Substitutions in a nanobody against the quinol monooxygenase YgiN

The target is the quinol monooxygenase YgiN from Actinomycetes.

Target sequence: MPYGYIGSMKVKPGHRDDVLNILLNSAEGLRKVGCDPYVVCVSNADDVTILVSEVWQSKEKHDASLQLPETKAAISNAMPMLTGEFTRQEVTVDGRPPRLSPATTGSTARRA

Starting nanobody, numbered sequentially along the chain: QVQLQESGGGLVQPGGSLRLSCAASGFTSNTFLMSWVRQAPGEGREWVSSIIWDLGTTWYADSVKGRFTIARDNVKNTLYLLMDSLKSDDTAVYYCAKTVSDDGGGATLYWGQGTQVTVSS

All structures and changes in binding described here are computed, and none has been confirmed by measurement.

Round 1 makes two substitutions in the binder's CDR1, F32Y and L33V. Owing to this pair, the complex is predicted to weaken greatly. In the starting design, F32 lies against target R88 and L33 against target F86, whereas the variant cannot be placed reliably on the target. Tyrosine adds a hydroxyl to an already large ring, and valine shortens a hydrophobic side chain. Crowding near R88 or poorer reach toward F86 could each be responsible, and the starting design is kept.

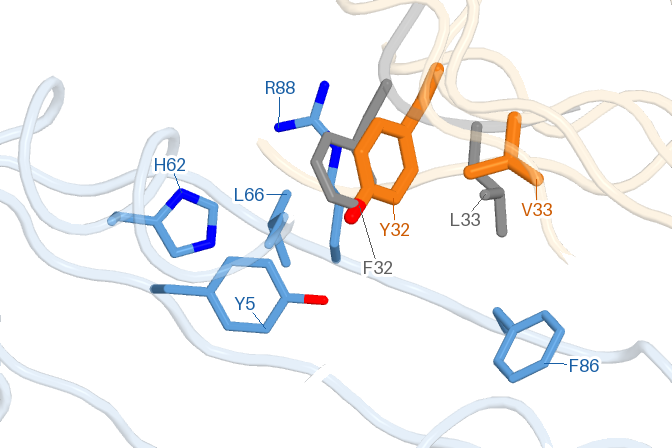
F32Y and L33V near target F86 and R88, with old side chains in gray, new ones in orange and target residues in blue. These views use one predicted model apiece and draw its polar contacts as dashes; some don't hold up in repeat predictions, and the text doesn't count them.

Round 2 combines S35T in CDR1 with D102I in CDR3. With these installed, the nanobody is expected to be an inferior binder. S35 has no consistent contact with the target, and D102 only grazes target R88. The variant has no dependable binding mode. Removing a negative charge near an arginine may cost some attraction, but such sparse contacts do not establish a cause.

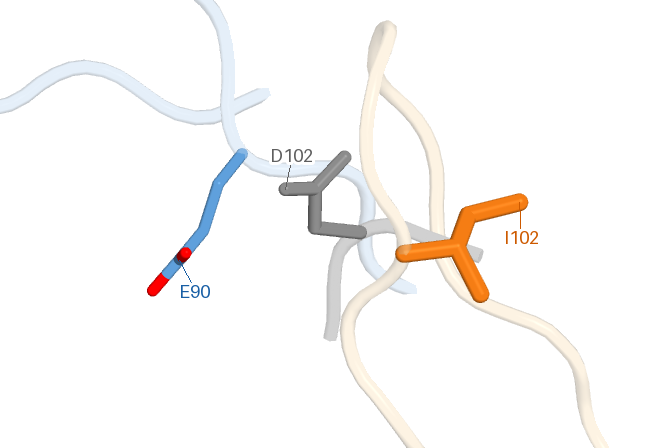
D102I near target E90, with the variant overlaid on the earlier pose.

Round 3 tests T57K in CDR2. What this substitution does to predicted binding is weaken it sharply. T57 forms a hydrogen bond with target Q67, and with lysine there the model finds no convincing complex. Threonine holds its hydroxyl close to the backbone, while lysine carries a charge at the end of a long, flexible chain, so it probably cannot reproduce the same short link.

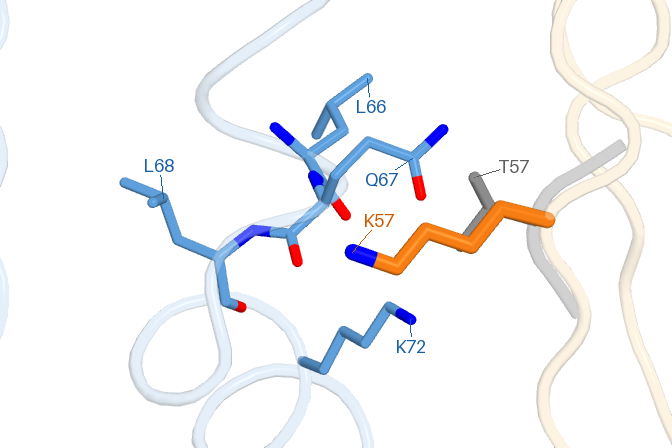
T57K overlaid on the earlier pose, beside target L66, Q67 and K72.

Round 4 pairs S50T with L55I, both in CDR2. Owing to these substitutions, the modelled complex becomes much weaker. Beforehand, S50 lightly touches target M79 and L55 rests against target D63; afterward, the binder's position is uncertain. Both new residues branch at the beta carbon, placing bulk next to the backbone. Either could disturb a close fit, even though both look conservative.

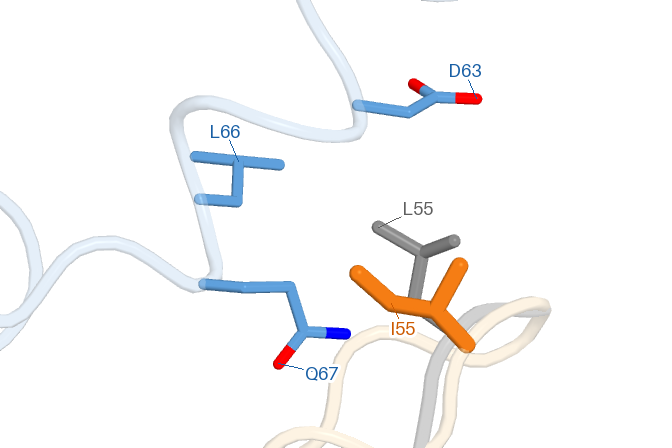
L55I overlaid on the earlier pose, with target D63, L66 and Q67.

Round 5 returns to binder position 57 with T57R. With arginine installed, the nanobody is predicted to be a far poorer binder. No well-defined interface replaces the one in which T57 bonds to target Q67. Arginine is a capable hydrogen bond donor, yet it fares like lysine. Their shared length may be the obstacle, or their positive charge may be unwelcome near target K72.

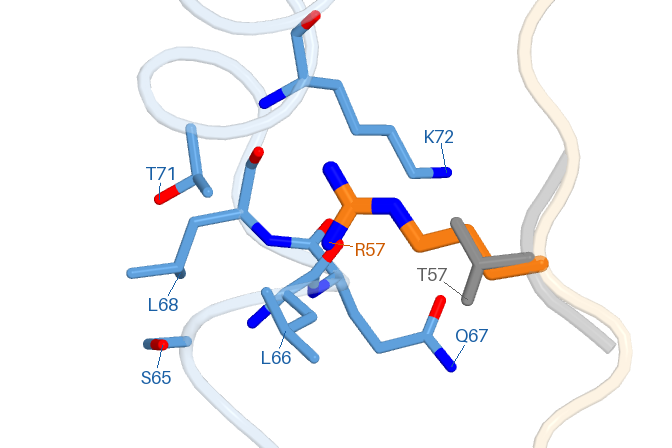
T57R overlaid on the earlier pose, among target L66, Q67, T71 and K72.

Round 6 introduces S35I in CDR1 and L55S in CDR2. Their computed effect is to weaken binding severely. The variant's contacts cannot be assigned with confidence, but serine plainly offers less surface than the leucine that lay against target D63. Isoleucine at position 35, where serine made no lasting target contact, might instead strain the nanobody's own packing. The round does not separate these possibilities.

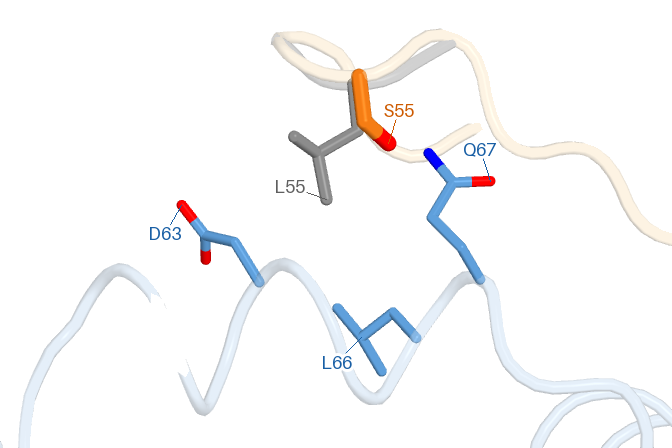
L55S overlaid on the earlier pose, next to target D63, L66 and Q67.

Round 7 places I52P in CDR2. Owing to this substitution, the complex is expected to weaken greatly. I52 only brushes target L66, so the loss of that contact seems too small to explain why the variant lacks a settled pose. Proline restricts the backbone and removes an amide hydrogen, which may distort the loop that presents binder L55 and T57.

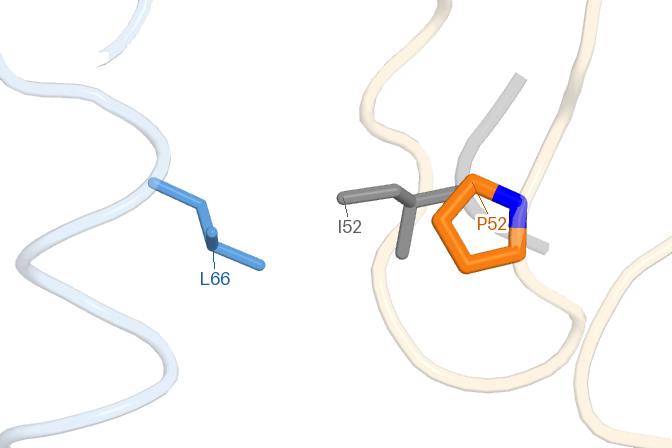
I52P beside target L66.

Round 8 tries L55F in the same loop. With phenylalanine installed, the design is modelled as a much inferior binder. The leucine's packing against target D63 gives way to an unresolved arrangement. Because this substitution is made alone, it shows that hydrophobic character is not sufficient at position 55. A broad, rigid ring probably fits less well against the target helix than leucine does.

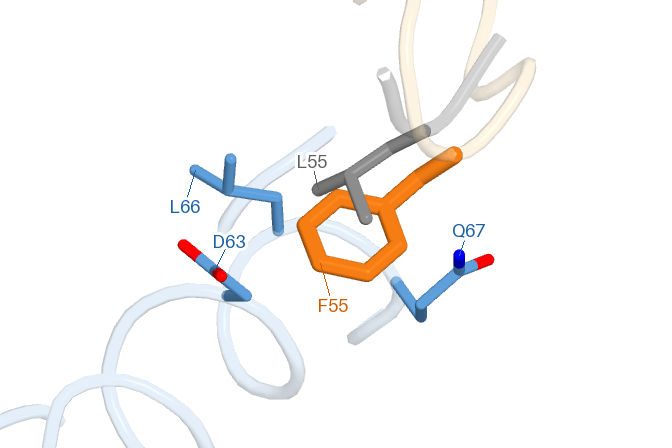
L55F with target D63, L66 and Q67.

Round 9 makes the substitution F32V in CDR1. What it does to predicted binding is strengthen it greatly. Phenylalanine lay against target R88, whereas valine only skims R88 and F86. The gains appear elsewhere in the binder: N30 and the backbone of T31 form hydrogen bonds with target R88, and S101 settles against target T87, although L109 loses its contact with target E85.

A reasonable inference is that the large ring kept the arginine from its polar partners in CDR1. A residue can make a contact of its own while obstructing better ones for its neighbours. F32V is carried forward, and this variant becomes the best design so far.

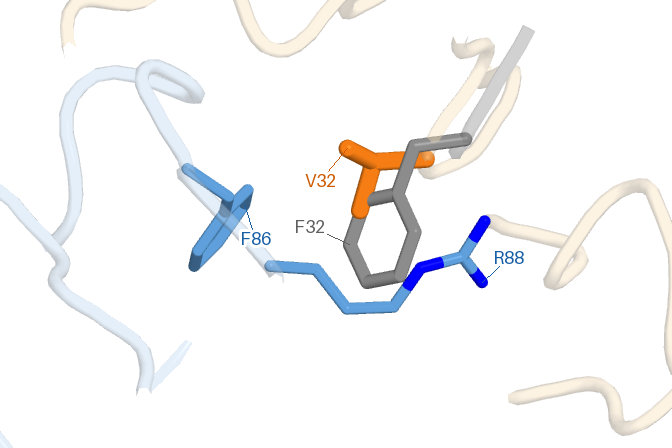
F32V near target F86 and R88, with the old binder overlaid on the new pose.

Round 10 adds I52L in CDR2 and G105N in CDR3. Owing to the pair, the predicted complex strengthens. I52 made glancing contact with target L66 and R88, and L52 retains only the touch on L66. G105 grazed target T87, while N105 has no steady partner, and the hydrogen bond from binder N30 to target R88 disappears. These contacts do not explain the gain, and neither substitution can be credited alone. Both join F32V in the best design so far.

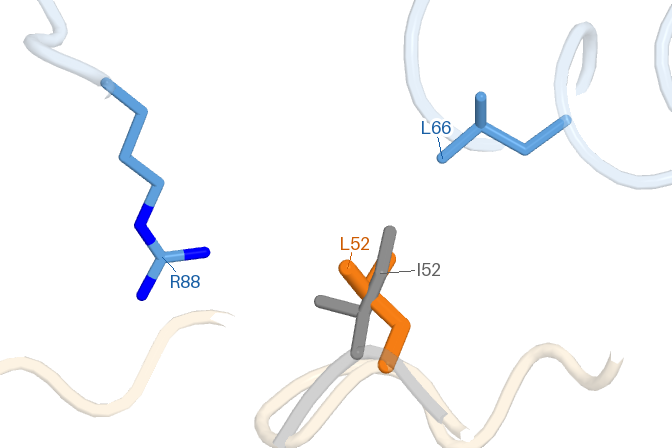
I52L with target L66 and R88.

Round 11 alters CDR3 with T99D and S101T. With both installed, the nanobody is expected to bind far less well than the best design so far. In that design, T99 lies against target F86 and hydrogen bonds to the backbone of target G84, while S101 lies against target T87 and bonds to the backbone of target R88. The variant yields no trustworthy pose. Aspartate would bring a charge beside an aromatic ring, and threonine would add bulk at a close backbone contact, so both are suspects.

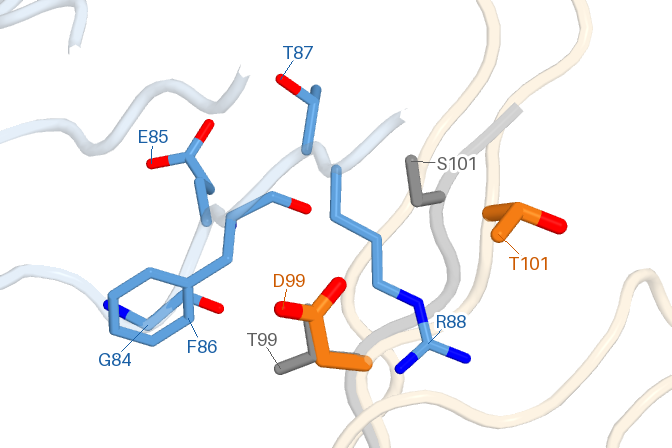
T99D and S101T overlaid on the earlier pose, along target G84 to R88.

Round 12 examines S101T alone. Its effect on computed binding is a large weakening. Threonine retains the hydroxyl that serine can offer to the backbone of target R88, but the complex is again poorly defined. The extra methyl group may not fit beside target T87, or may turn the hydroxyl away. This substitution is enough to produce a loss like that of round 11, leaving the effect of T99D unknown.

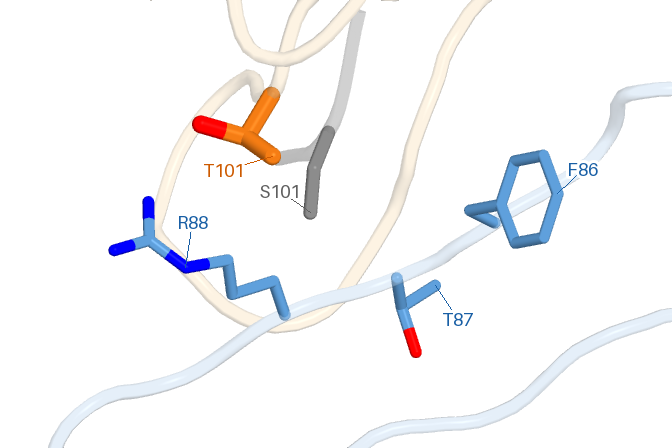
S101T beside target F86, T87 and R88.

Round 13 tests D54E in CDR2. Owing to this substitution, the complex is predicted to become much weaker. D54 forms a salt bridge with target R88 in the best design so far, and no reliable placement emerges for the glutamate variant. The charge is unchanged but sits one methylene farther out, which suggests that this pairing depends on reach and geometry as well as on attraction.

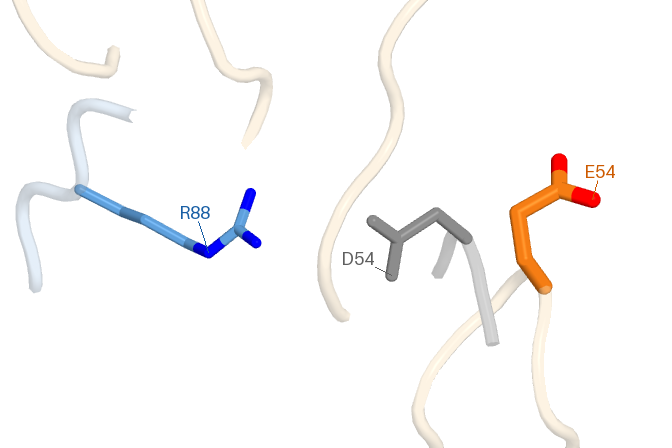
D54E and target R88.

Round 14 makes S50V in CDR2. With valine installed, the design is computed to be a far inferior binder. S50 has only marginal contact with target M79, and valine might seem a good partner for methionine, but the variant has no clear docking position. Threonine here was also part of a large loss in round 4. The site may have little room for a branched residue, although the target contacts alone cannot show this.

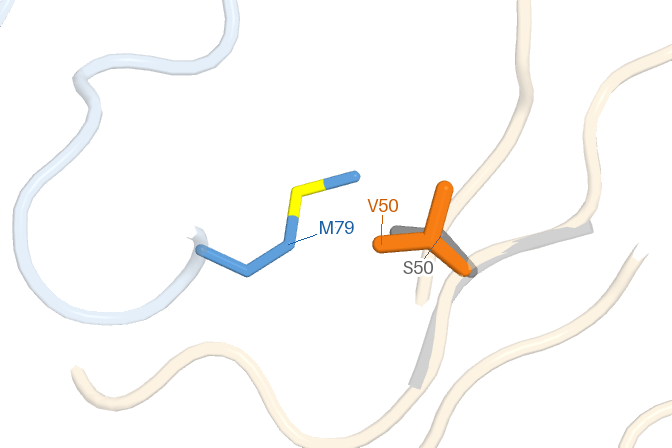
S50V overlaid on the earlier pose, near target M79.

Round 15 combines D103G and G104S in CDR3. What they do to modelled binding is weaken it heavily. Both original residues lightly touch target R88 and Q89, and G104 also brushes target T87; the new contacts are uncertain. The pair removes a negative charge and shifts a glycine by one position. Since glycine permits turns that other residues make poorly, a change in loop shape is plausible.

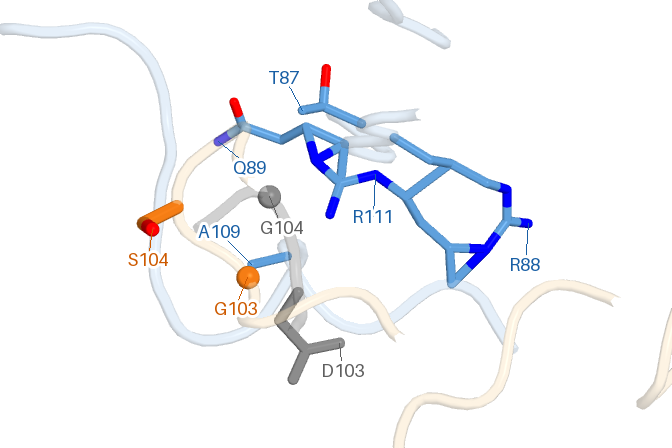
D103G and G104S near target T87, R88 and Q89.

Round 16 pairs T58I in CDR2 with G106L in CDR3. Owing to these substitutions, the computed complex weakens greatly. Previously, the backbone of T58 bonded to target K72, and G106 grazed target T87. The variant binds in a different pose, with I58 making a backbone-to-backbone hydrogen bond to target D94 and L106 resting on target L24. The added hydrophobic bulk may be incompatible with the original arrangement, and the new contacts do not appear to compensate.

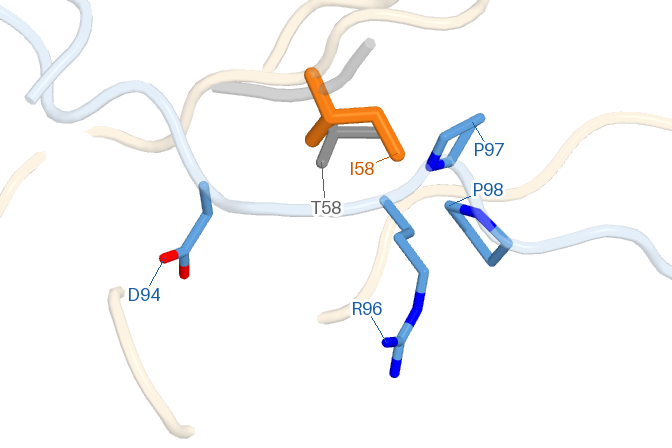
T58I near target D94, R96, P97 and P98, with the old binder overlaid on the new pose.

Round 17 introduces M34L in CDR1 and T99E in CDR3. With these installed, the nanobody is predicted to be a much poorer binder. M34 has no regular target contact, whereas T99 engages target G84 and F86, and the variant cannot be positioned with any assurance. Glutamate probably suits that short, partly hydrophobic contact badly, but an internal effect of M34L cannot be excluded.

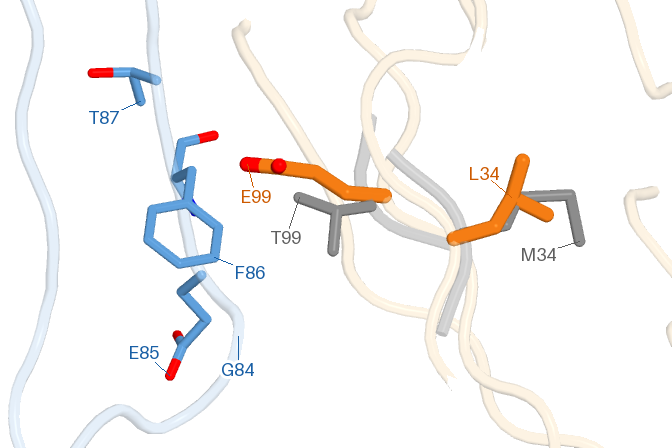
T99E and M34L overlaid on the earlier pose, with target G84 to T87.

Round 18 makes T31Y in CDR1 together with L52I, which restores the starting residue in CDR2. Their expected effect is to weaken binding greatly. Y31 lies against target R88, where T31 made a backbone hydrogen bond, and position 52 still just touches target L66. Elsewhere, binder V32 loses its packing against R88, binder D54 loses its salt bridge to R88, and framework W47 parts from target S76. The ring may displace the arginine from its partners, as proposed for F32, though reversing part of round 10 may also contribute.

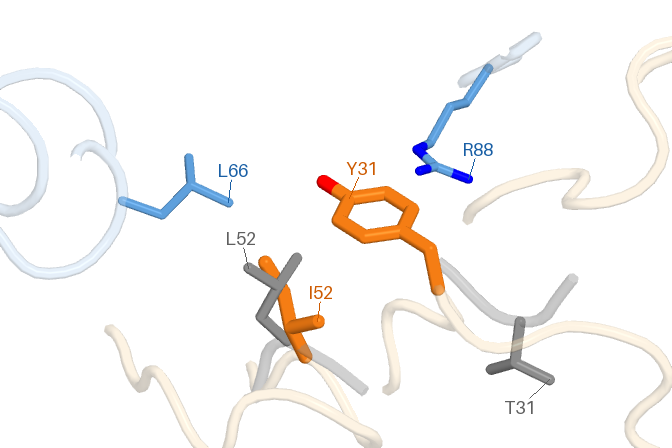
T31Y and L52I near target L66 and R88, with the old binder overlaid on the new pose.

Round 19 tests A107T in CDR3. Owing to this substitution, the modelled complex weakens sharply. Alanine sits against target E85 and F86, while threonine bonds to the backbone of F86 and leans on target T87. New hydrogen bonds also join the backbone of binder R45 to target K12 and binder N105 to target Q89. However, the binder loses the D54 salt bridge to R88, the T58 backbone bond to K72 and the T99 bond to G84. The larger side chain seems to shift the whole binder, exchanging established interactions for less useful ones.

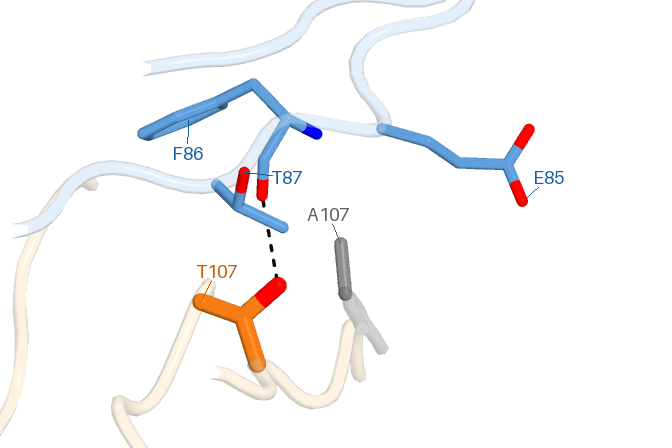
A107T beside target E85, F86 and T87.

The best design overall is that of round 10, which carries F32V, I52L and G105N. It is predicted to bind far better than the starting design, and its interface is modelled with confidence.

Final sequence: QVQLQESGGGLVQPGGSLRLSCAASGFTSNTVLMSWVRQAPGEGREWVSSILWDLGTTWYADSVKGRFTIARDNVKNTLYLLMDSLKSDDTAVYYCAKTVSDDGNGATLYWGQGTQVTVSS

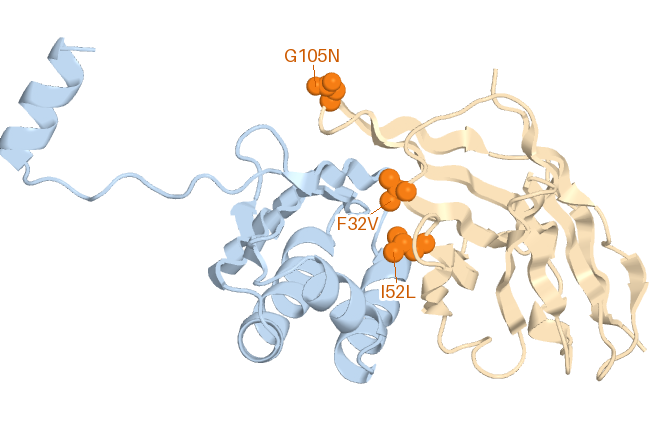
The whole final complex, with the target in pale blue, the binder in pale orange and the side chains that differ from the start as orange spheres.

The predictions favor a binder that surrounds target R88 with compact, accurately placed partners: the backbone of T31, a small hydrophobic valine at 32 and a short acidic aspartate at 54. Along the target stretch from G84 to R88, they favor small CDR3 residues, with threonine at 99 and serine at 101 bonding to the target backbone and alanine at 107 lying against E85 and F86. Binder L33 and L109 add packing against target F86 and G84, respectively.

On the target's helices, the favored binder places W47 against S76, M79 and P80, and W59 against K72 and I75, although neither tryptophan is varied here. It keeps leucine at 55 against target D63, threonine at 57 beside target L66 and Q67, and the backbone of T58 bonded to target K72. Binder L52 and N105 are favored as a pair, for reasons the contacts leave open.

The predictions argue against aromatic bulk at binder positions 32 and 55, and possibly 31, against long positive side chains at 57, and against proline at 52. Even modest enlargements at 50, 54, 101 and 107 are disfavored, so at these positions side-chain size and shape deserve as much care as charge and polarity.